The target was a two-component system response regulator from Bacteroidota, possibly just one domain of it.

Target sequence: MKKKLMAIDDEKSIRFILESTFKSDYDIISWDNGLDALNDLQSGNLPDLIICDIEMPQMDGFEFITQVRASGFFDDIPLIMLSGKEDSKDKVRCFETGADDYLLKPFNPKELKARISRRLKSRDMFLERFGN

Starting nanobody (VHH), numbered sequentially along the chain: QVQLVESGGGLVQPRGSLRLSCAASGFLGDFVAVSWYRQAPGKEREMVSTIIIDNGDTNYSDSVKGRFTISRDNAKNTVYLHMNSLKPEDTAVYYCNALSDNGSPWGQGTQVTVSS

The two are predicted to dock like this:
Amino acid sequence: MKKKLMAIDDEKSIRFILESTFKSDYDIISWDNGLDALNDLQSGNLPDLIICDIEMPQMDGFEFITQVRASGFFDDIPLIMLSGKEDSKDKVRCFETGADDYLLKPFNPKELKARISRRLKSRDMFLERFGN
Amino acid sequence: QVQLVESGGGLVQPRGSLRLSCAASGFLGDFVAVSWYRQAPGKEREMVSTIIIDNGDTNYSDSVKGRFTISRDNAKNTVYLHMNSLKPEDTAVYYCNALSDNGSPWGQGTQVTVSS
Repeated sequence: MKKKLMAIDDEKSIRFILESTFKSDYDIISWDNGLDALNDLQSGNLPDLIICDIEMPQMDGFEFITQVRASGFFDDIPLIMLSGKEDSKDKVRCFETGADDYLLKPFNPKELKARISRRLKSRDMFLERFGN
Repeated sequence: QVQLVESGGGLVQPRGSLRLSCAASGFLGDFVAVSWYRQAPGKEREMVSTIIIDNGDTNYSDSVKGRFTISRDNAKNTVYLHMNSLKPEDTAVYYCNALSDNGSPWGQGTQVTVSS
């Protein structure tokens, strides 16, 4: 069974790029805003990893991470942030807020694939060791 | 720095056709994707179509599906937007944008005007 990815980015071209890049290896679902993505999580549709843009209208990426990490049910989902600008303050804030990784846009699809694979492997090893 | 130059815009009658070109100054294969956007007066810029350079996958906005076709010519380092069955609401400045490891350049835009 394929691992599930959730992608959140308000830019339609980026959502299409992520879907096209990952559809052969993953079940990927994308959202154009953080609120709808959060509602999907709350309904029990849990991905194995989240890719989330920082700059989004209404609920930005930092607000989204905060909500994910405050949950008792989905607070441990690996989360990679995407940023449209190089900003060391945003990078630090991403990790302090609970992101597991951070990449600049435009991203290299091969690099993003490798980072996703590494995070999923680490999670699988943890769940095998400590899960019931 | 890679530059993008749009061309092919103009005045056209309804149900007419145009082909827009987005010529890259560098190797097209270095891009992840190329997208066409458009912006009509008083409206926000909207995505029209995207092509993934590596595998050729394409996507279209609902407003242009079935009428527009995006394609690429790697030998000429150019992405095309073939526009058929044009409508007055297609009137806009059309921009191409590329996604690459070295940035996300925009072209200057080309005006498409569909007479009413």

All structures and mutational effects here were inferred from computer predictions, not measured.

The first mutant, D101E, was predicted to be affinity-neutral. The binder's Asp101, in CDR3, hydrogen-bonded to and rested against the target's loop residue Asn108. Glutamate did the same with a carboxylate one carbon farther out, and the starting design remained the incumbent.

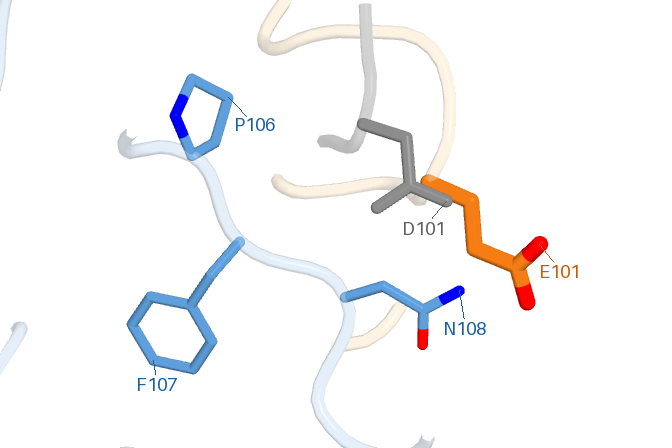
D101E beside the target's Pro106, Phe107 and Asn108, with the old side chain gray, the new one orange and target residues blue. Only one of the repeated predictions is pictured each time, with dashes for its possible hydrogen bonds; a bond that most other predictions lack is treated as absent in the text.

One would expect the I52F mutant to bind more weakly than the incumbent. The binder's Ile52, in CDR2, lay against Phe16, Ile17 and Ser20 of a target helix. With phenylalanine there, no reliable binding pose emerged, possibly because the ring was too bulky for that spot.

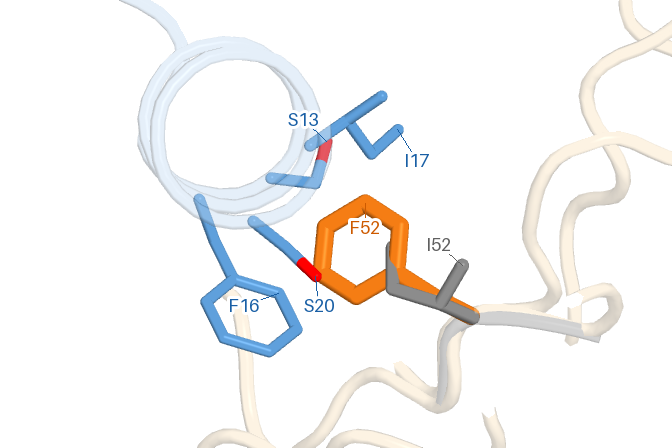
I52F laid onto the earlier pose, with the target's Ser13, Phe16, Ile17 and Ser20.

Next came D57Y, which gave a looser predicted binder. Asp57 in CDR2 had formed a hydrogen bond with the target's Ser20 and a salt bridge with its Lys23. Tyrosine can hydrogen-bond but lacks the negative charge, which may be why this mutant could not be placed with confidence.

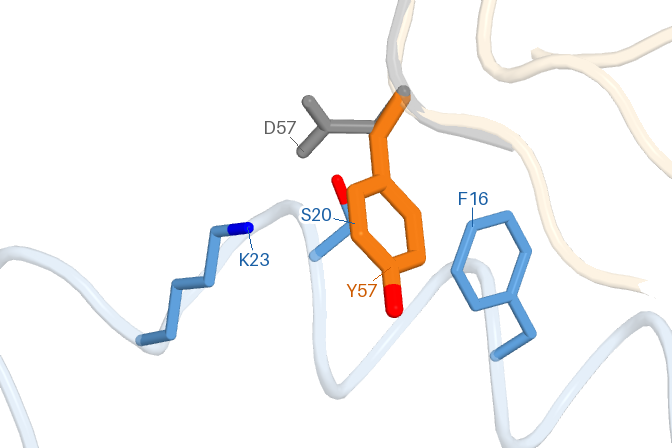
D57Y laid onto the earlier pose, with the target's Phe16, Ser20 and Lys23.

For T50K, the predicted binding outcome was a loss. Thr50 in CDR2 sat against the target's Phe16, and the lysine mutant had no dependable pose. A long, charged side chain was probably hard to accommodate where a small one had met the ring.

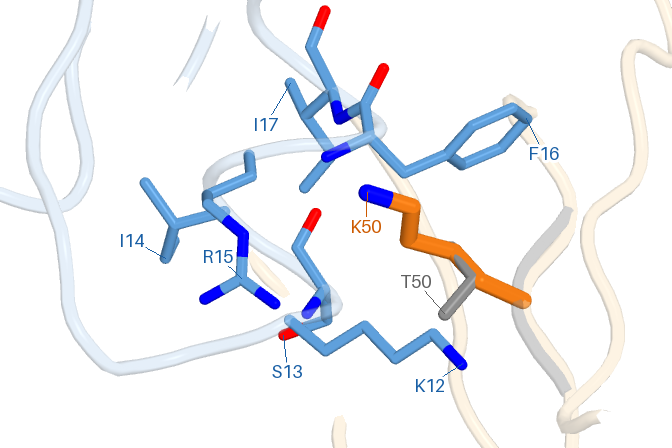
T50K laid onto the earlier pose, with the target's Lys12 through Ile17.

After N59Y and D101I together, the modelled interface was plausibly less stable. Asn59 in CDR2 had touched the target's Phe16, and Asp101 had hydrogen-bonded to the target's Asn108, which an isoleucine side chain cannot do. The pose became uncertain, and neither mutation could be singled out.

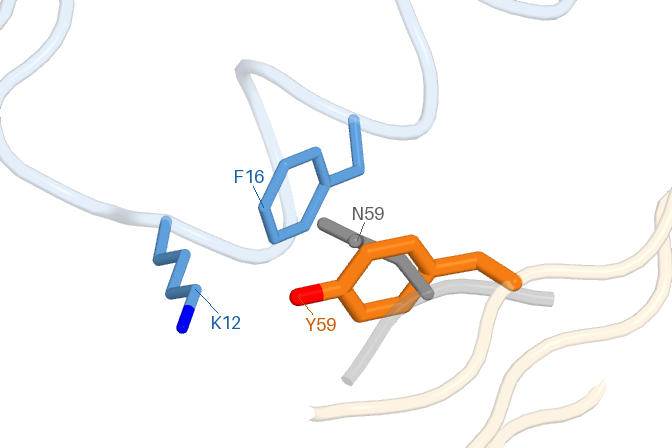
N59Y with the target's Lys12 and Phe16.

The combination of V32F, I52V and N59F was predicted to enhance affinity. In CDR1, Val32 had reached only the target's Pro109, whereas Phe32 also covered Asn108. The smaller Val52 kept its contact with the target's Phe16 but drew back from Ile17 and Ser20, and Phe59 met Phe16 as asparagine had. Added aromatic surface may have helped, though the contributions could not be separated. This mutant became the incumbent.

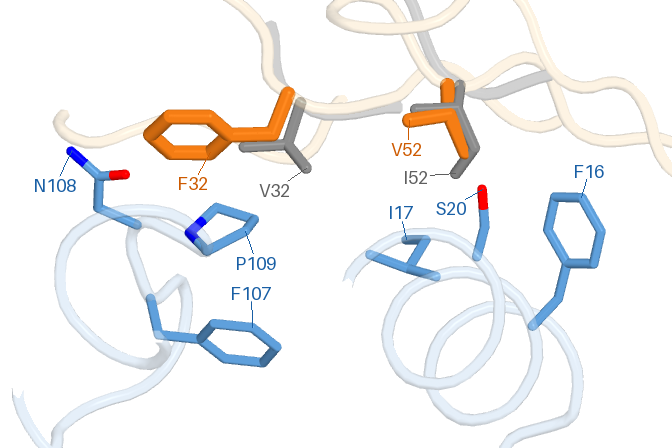
I52V and V32F with the target's Phe16, Ile17, Ser20 and Phe107 through Pro109.

D57N would be expected to bind far more weakly than the new incumbent. There, the binder's Asp57 leaned on the target's Phe16 and Ser20 while keeping its bonds to Ser20 and Lys23. Asparagine has nearly the same shape but no charge, so the loss of a reliable pose pointed to the salt bridge.

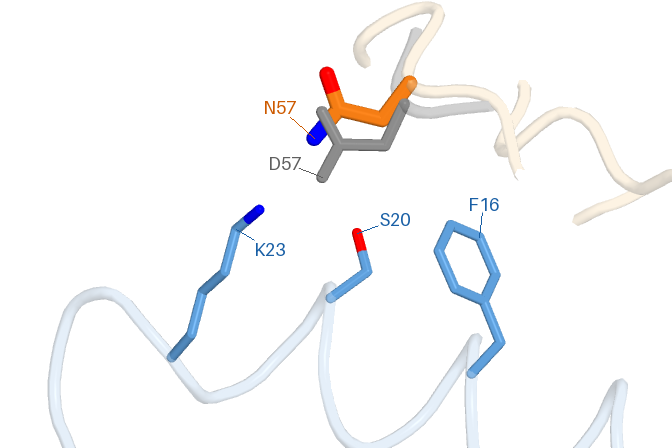
D57N laid onto the earlier pose, with the target's Phe16, Ser20 and Lys23.

With D57S, the result was a much looser predicted binder. Serine offered a hydroxyl but was shorter and could not pair charges with the target's Lys23. Again no convincing pose was found.

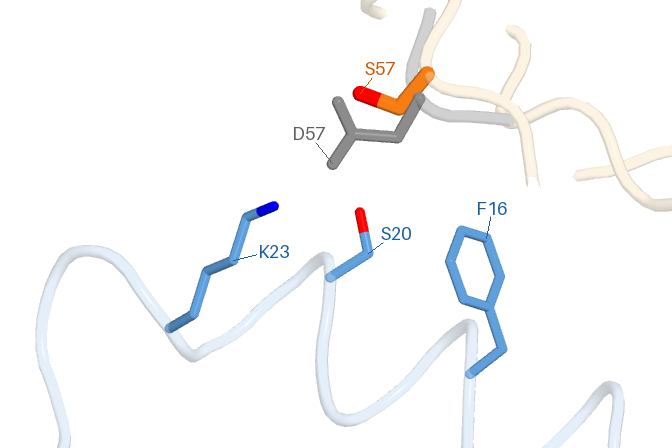
D57S laid onto the earlier pose, with the target's Phe16, Ser20 and Lys23.

F32Y, L99T and S104I together came out as a loss in predicted binding. The binder's Tyr32 kept the ring's contacts and added a hydrogen bond to the target's Asn108. In CDR3, however, Leu99 had nestled against the target's Ile17 and Pro106, while threonine only grazed Ile17 and Phe107. Ile104 lacked serine's contact with Pro106, and the binder's framework Tyr37 lost its hydrogen bond to the target's Glu11. These losses may have outweighed the new bond.

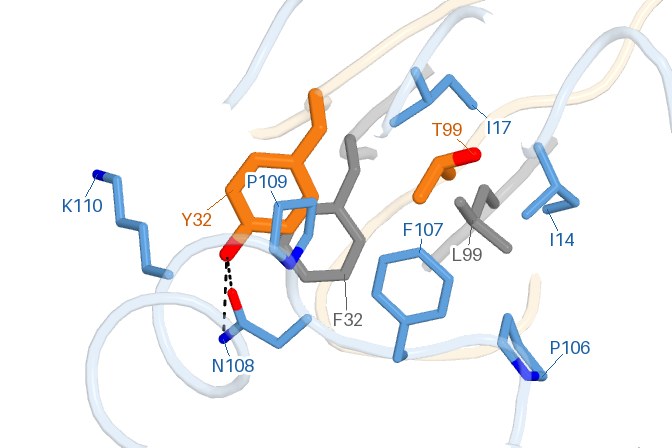
F32Y and L99T with the target's Ile14, Ile17 and Pro106 through Lys110.

N102K left the modelled interface plausibly more stable. Neither asparagine nor lysine at this CDR3 position touched the target consistently, so the contacts did not explain the gain. The mutation was carried forward into the incumbent.

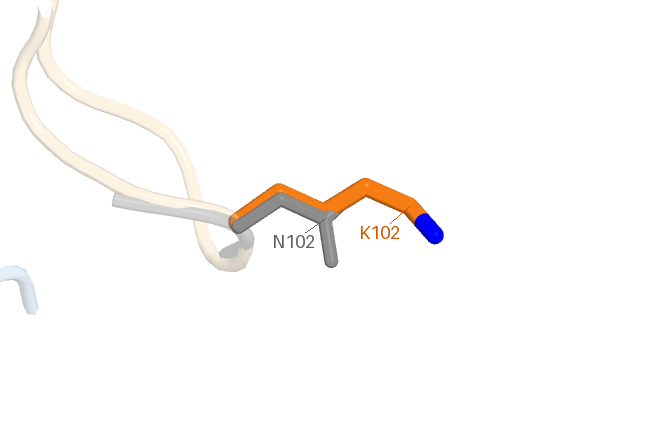
N102K, with no target residue close enough to be drawn.

The mutant carrying F32I, F59N and K102G was predicted to have reduced affinity. In the incumbent, Phe32 spanned the target's Phe107, Asn108 and Pro109, but isoleucine reached only Pro109. Asn59 kept the target's Phe16 and lost Lys12, while the binder's residue 102 still made no steady contact. The binder's Asp101 gained a hydrogen bond to the target's Asn108, and its framework Met47 lost the target's Ser13. Thinner packing was a possible cause, although the helpful Lys102 was also gone.

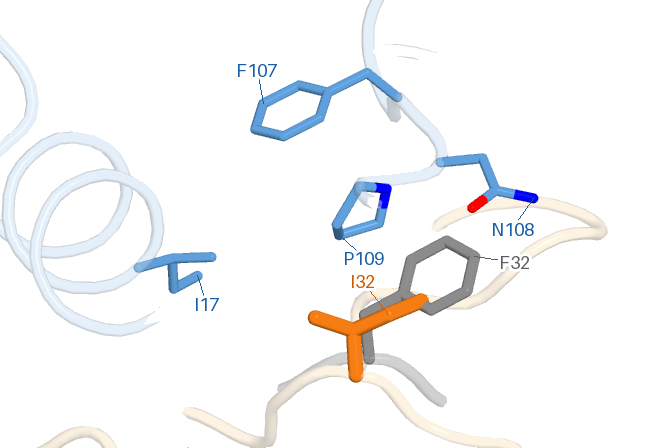
F32I with the target's Ile17, Phe107, Asn108 and Pro109.

One would expect D57W to bind far less tightly than the incumbent. A large, neutral indole replaced the carboxylate that had engaged the target's Ser20 and Lys23, and no trustworthy pose remained. Neutral replacements of very different sizes had now fared badly, suggesting that charge was what mattered.

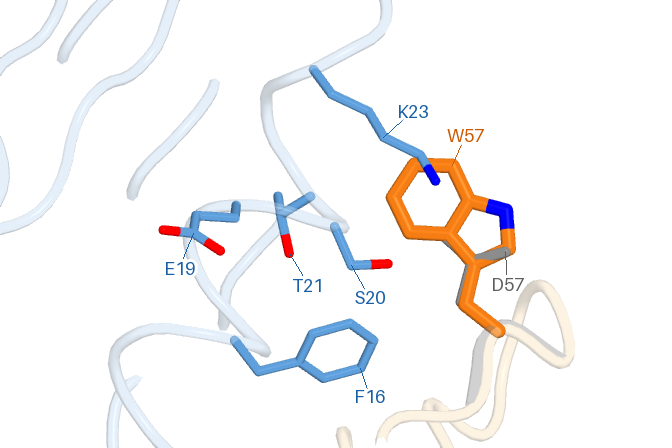
D57W laid onto the earlier pose, with the target's Phe16, Glu19, Ser20, Thr21 and Lys23.

G29S was paired with F32I, and the resulting binder was predicted to be looser. CDR1 position 29 had no lasting target contact as either residue. Ile32 again kept only the target's Pro109, while the binder's Asp101 settled against the target's Asn108 and hydrogen-bonded to it. The missing ring was a likely cause, but losing glycine's flexibility could also have mattered.

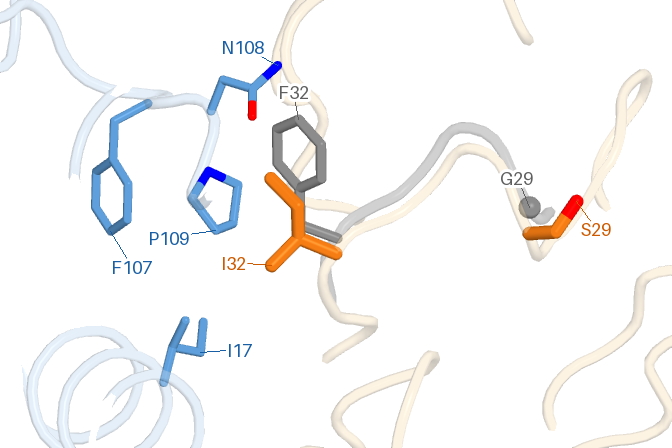
F32I and G29S with the target's Ile17, Phe107, Asn108 and Pro109.

For T58V with S100T, the predicted outcome was a gain. CDR2 residue 58 only brushed the target's Phe16 before and after, and CDR3 residue 100 lost its faint contact with the target's Pro106. Elsewhere, the binder's Val52 met the target's Ser20, its Asn55 hydrogen-bonded to the Ser20 backbone, and its Leu99 reached the target's Pro109, though Phe32 let go of the target's Phe107. The pair may have worked indirectly by reseating the loops, and both mutations joined the incumbent.

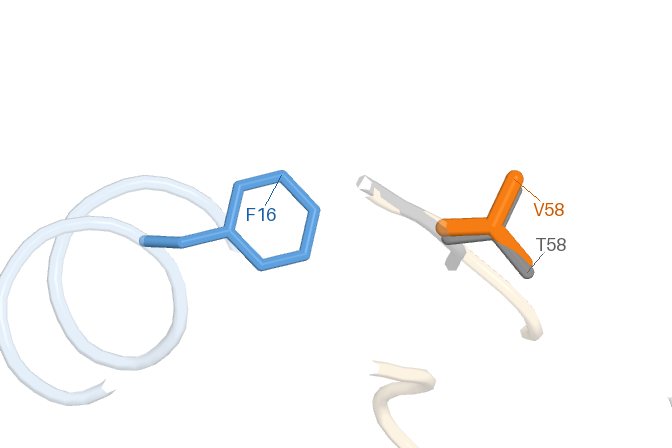
T58V with the target's Phe16.

After V58L, the modelled interface looked far less stable. Leucine skimmed the target's Phe16 just as valine had, but the binder's Val52 lost the target's Ile17 and Ser20. Threonine and valine are both compact and beta-branched, so the longer leucine may have disturbed the shape of CDR2.

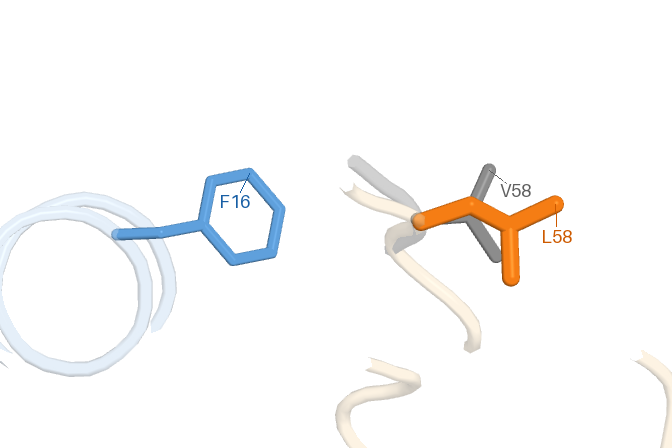
V58L with the target's Phe16.

F59V was predicted to be affinity-neutral. The binder's Phe59 had touched the target's Lys12 and Phe16, and valine retained only Phe16. The binder's Thr50 picked up the target's Ile17, while its Met47 lost the target's Ser13. A ring was apparently dispensable here, but the incumbent stayed unchanged.

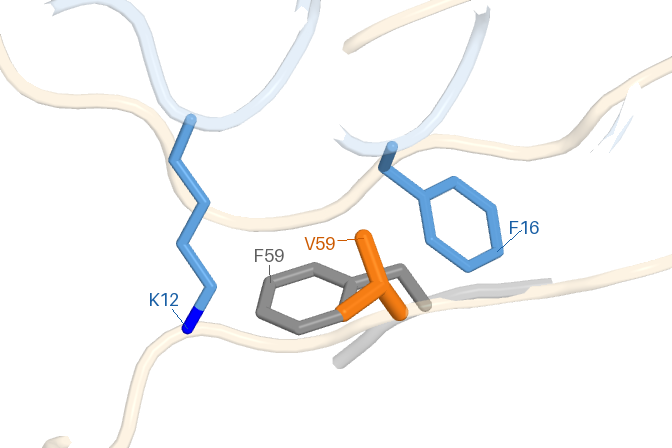
F59V with the target's Lys12 and Phe16.

A mutant combining F32I, V58T and F59V would be expected to bind more weakly. Ile32 gave up the target's Asn108, Val59 gave up its Lys12, and Thr58 still only grazed its Phe16. The binder's Met47, Asn55 and Leu99 also lost their links to the target's Ser13, Ser20 backbone and Pro109, respectively. Since F59V alone had been neutral, suspicion fell on the other two mutations.

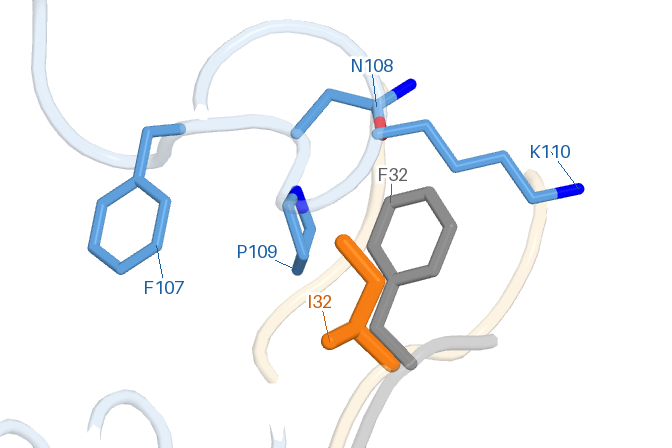
F32I with the target's Phe107 through Lys110.

The best design overall carried V32F, I52V, T58V, N59F, S100T and N102K. It was predicted to bind far better than the start, with moderate confidence in the modelled interface.

Its sequence was: QVQLVESGGGLVQPRGSLRLSCAASGFLGDFFAVSWYRQAPGKEREMVSTIVIDNGDVFYSDSVKGRFTISRDNAKNTVYLHMNSLKPEDTAVYYCNALTDKGSPWGQGTQVTVSS

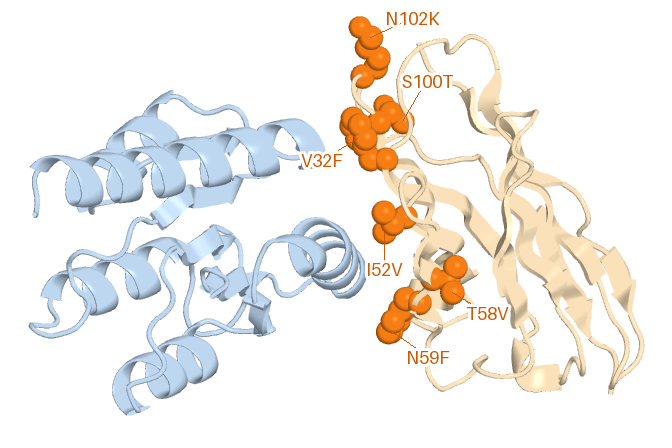
The final complex, with the target pale blue, the binder pale orange and side chains that differ from the start as orange spheres.

Above all, the predictions favored aspartate at binder position 57, facing the target's Ser20 and Lys23. Asparagine, serine, tyrosine and tryptophan were all disfavored there. Around the target's Phe16 and Ile17, they favored compact binder side chains such as Ala33, Thr50 and Val52, and argued against lysine at 50 or phenylalanine at 52. Position 59 accepted either phenylalanine or valine, while 58 suited valine much better than leucine.

Near the target's Pro106 to Pro109 stretch, the predictions favored the binder's Phe32 and Leu99. Mutants with Ile32 or Thr99 fared worse, though neither change was tested alone. The binder's Lys102 helped for reasons the contacts did not reveal. The binder's Tyr37, hydrogen-bonded to the target's Glu11 and Ser13, and its Met47, against the target's Lys12 and Ser13, were never mutated, so keeping them would be the cautious choice.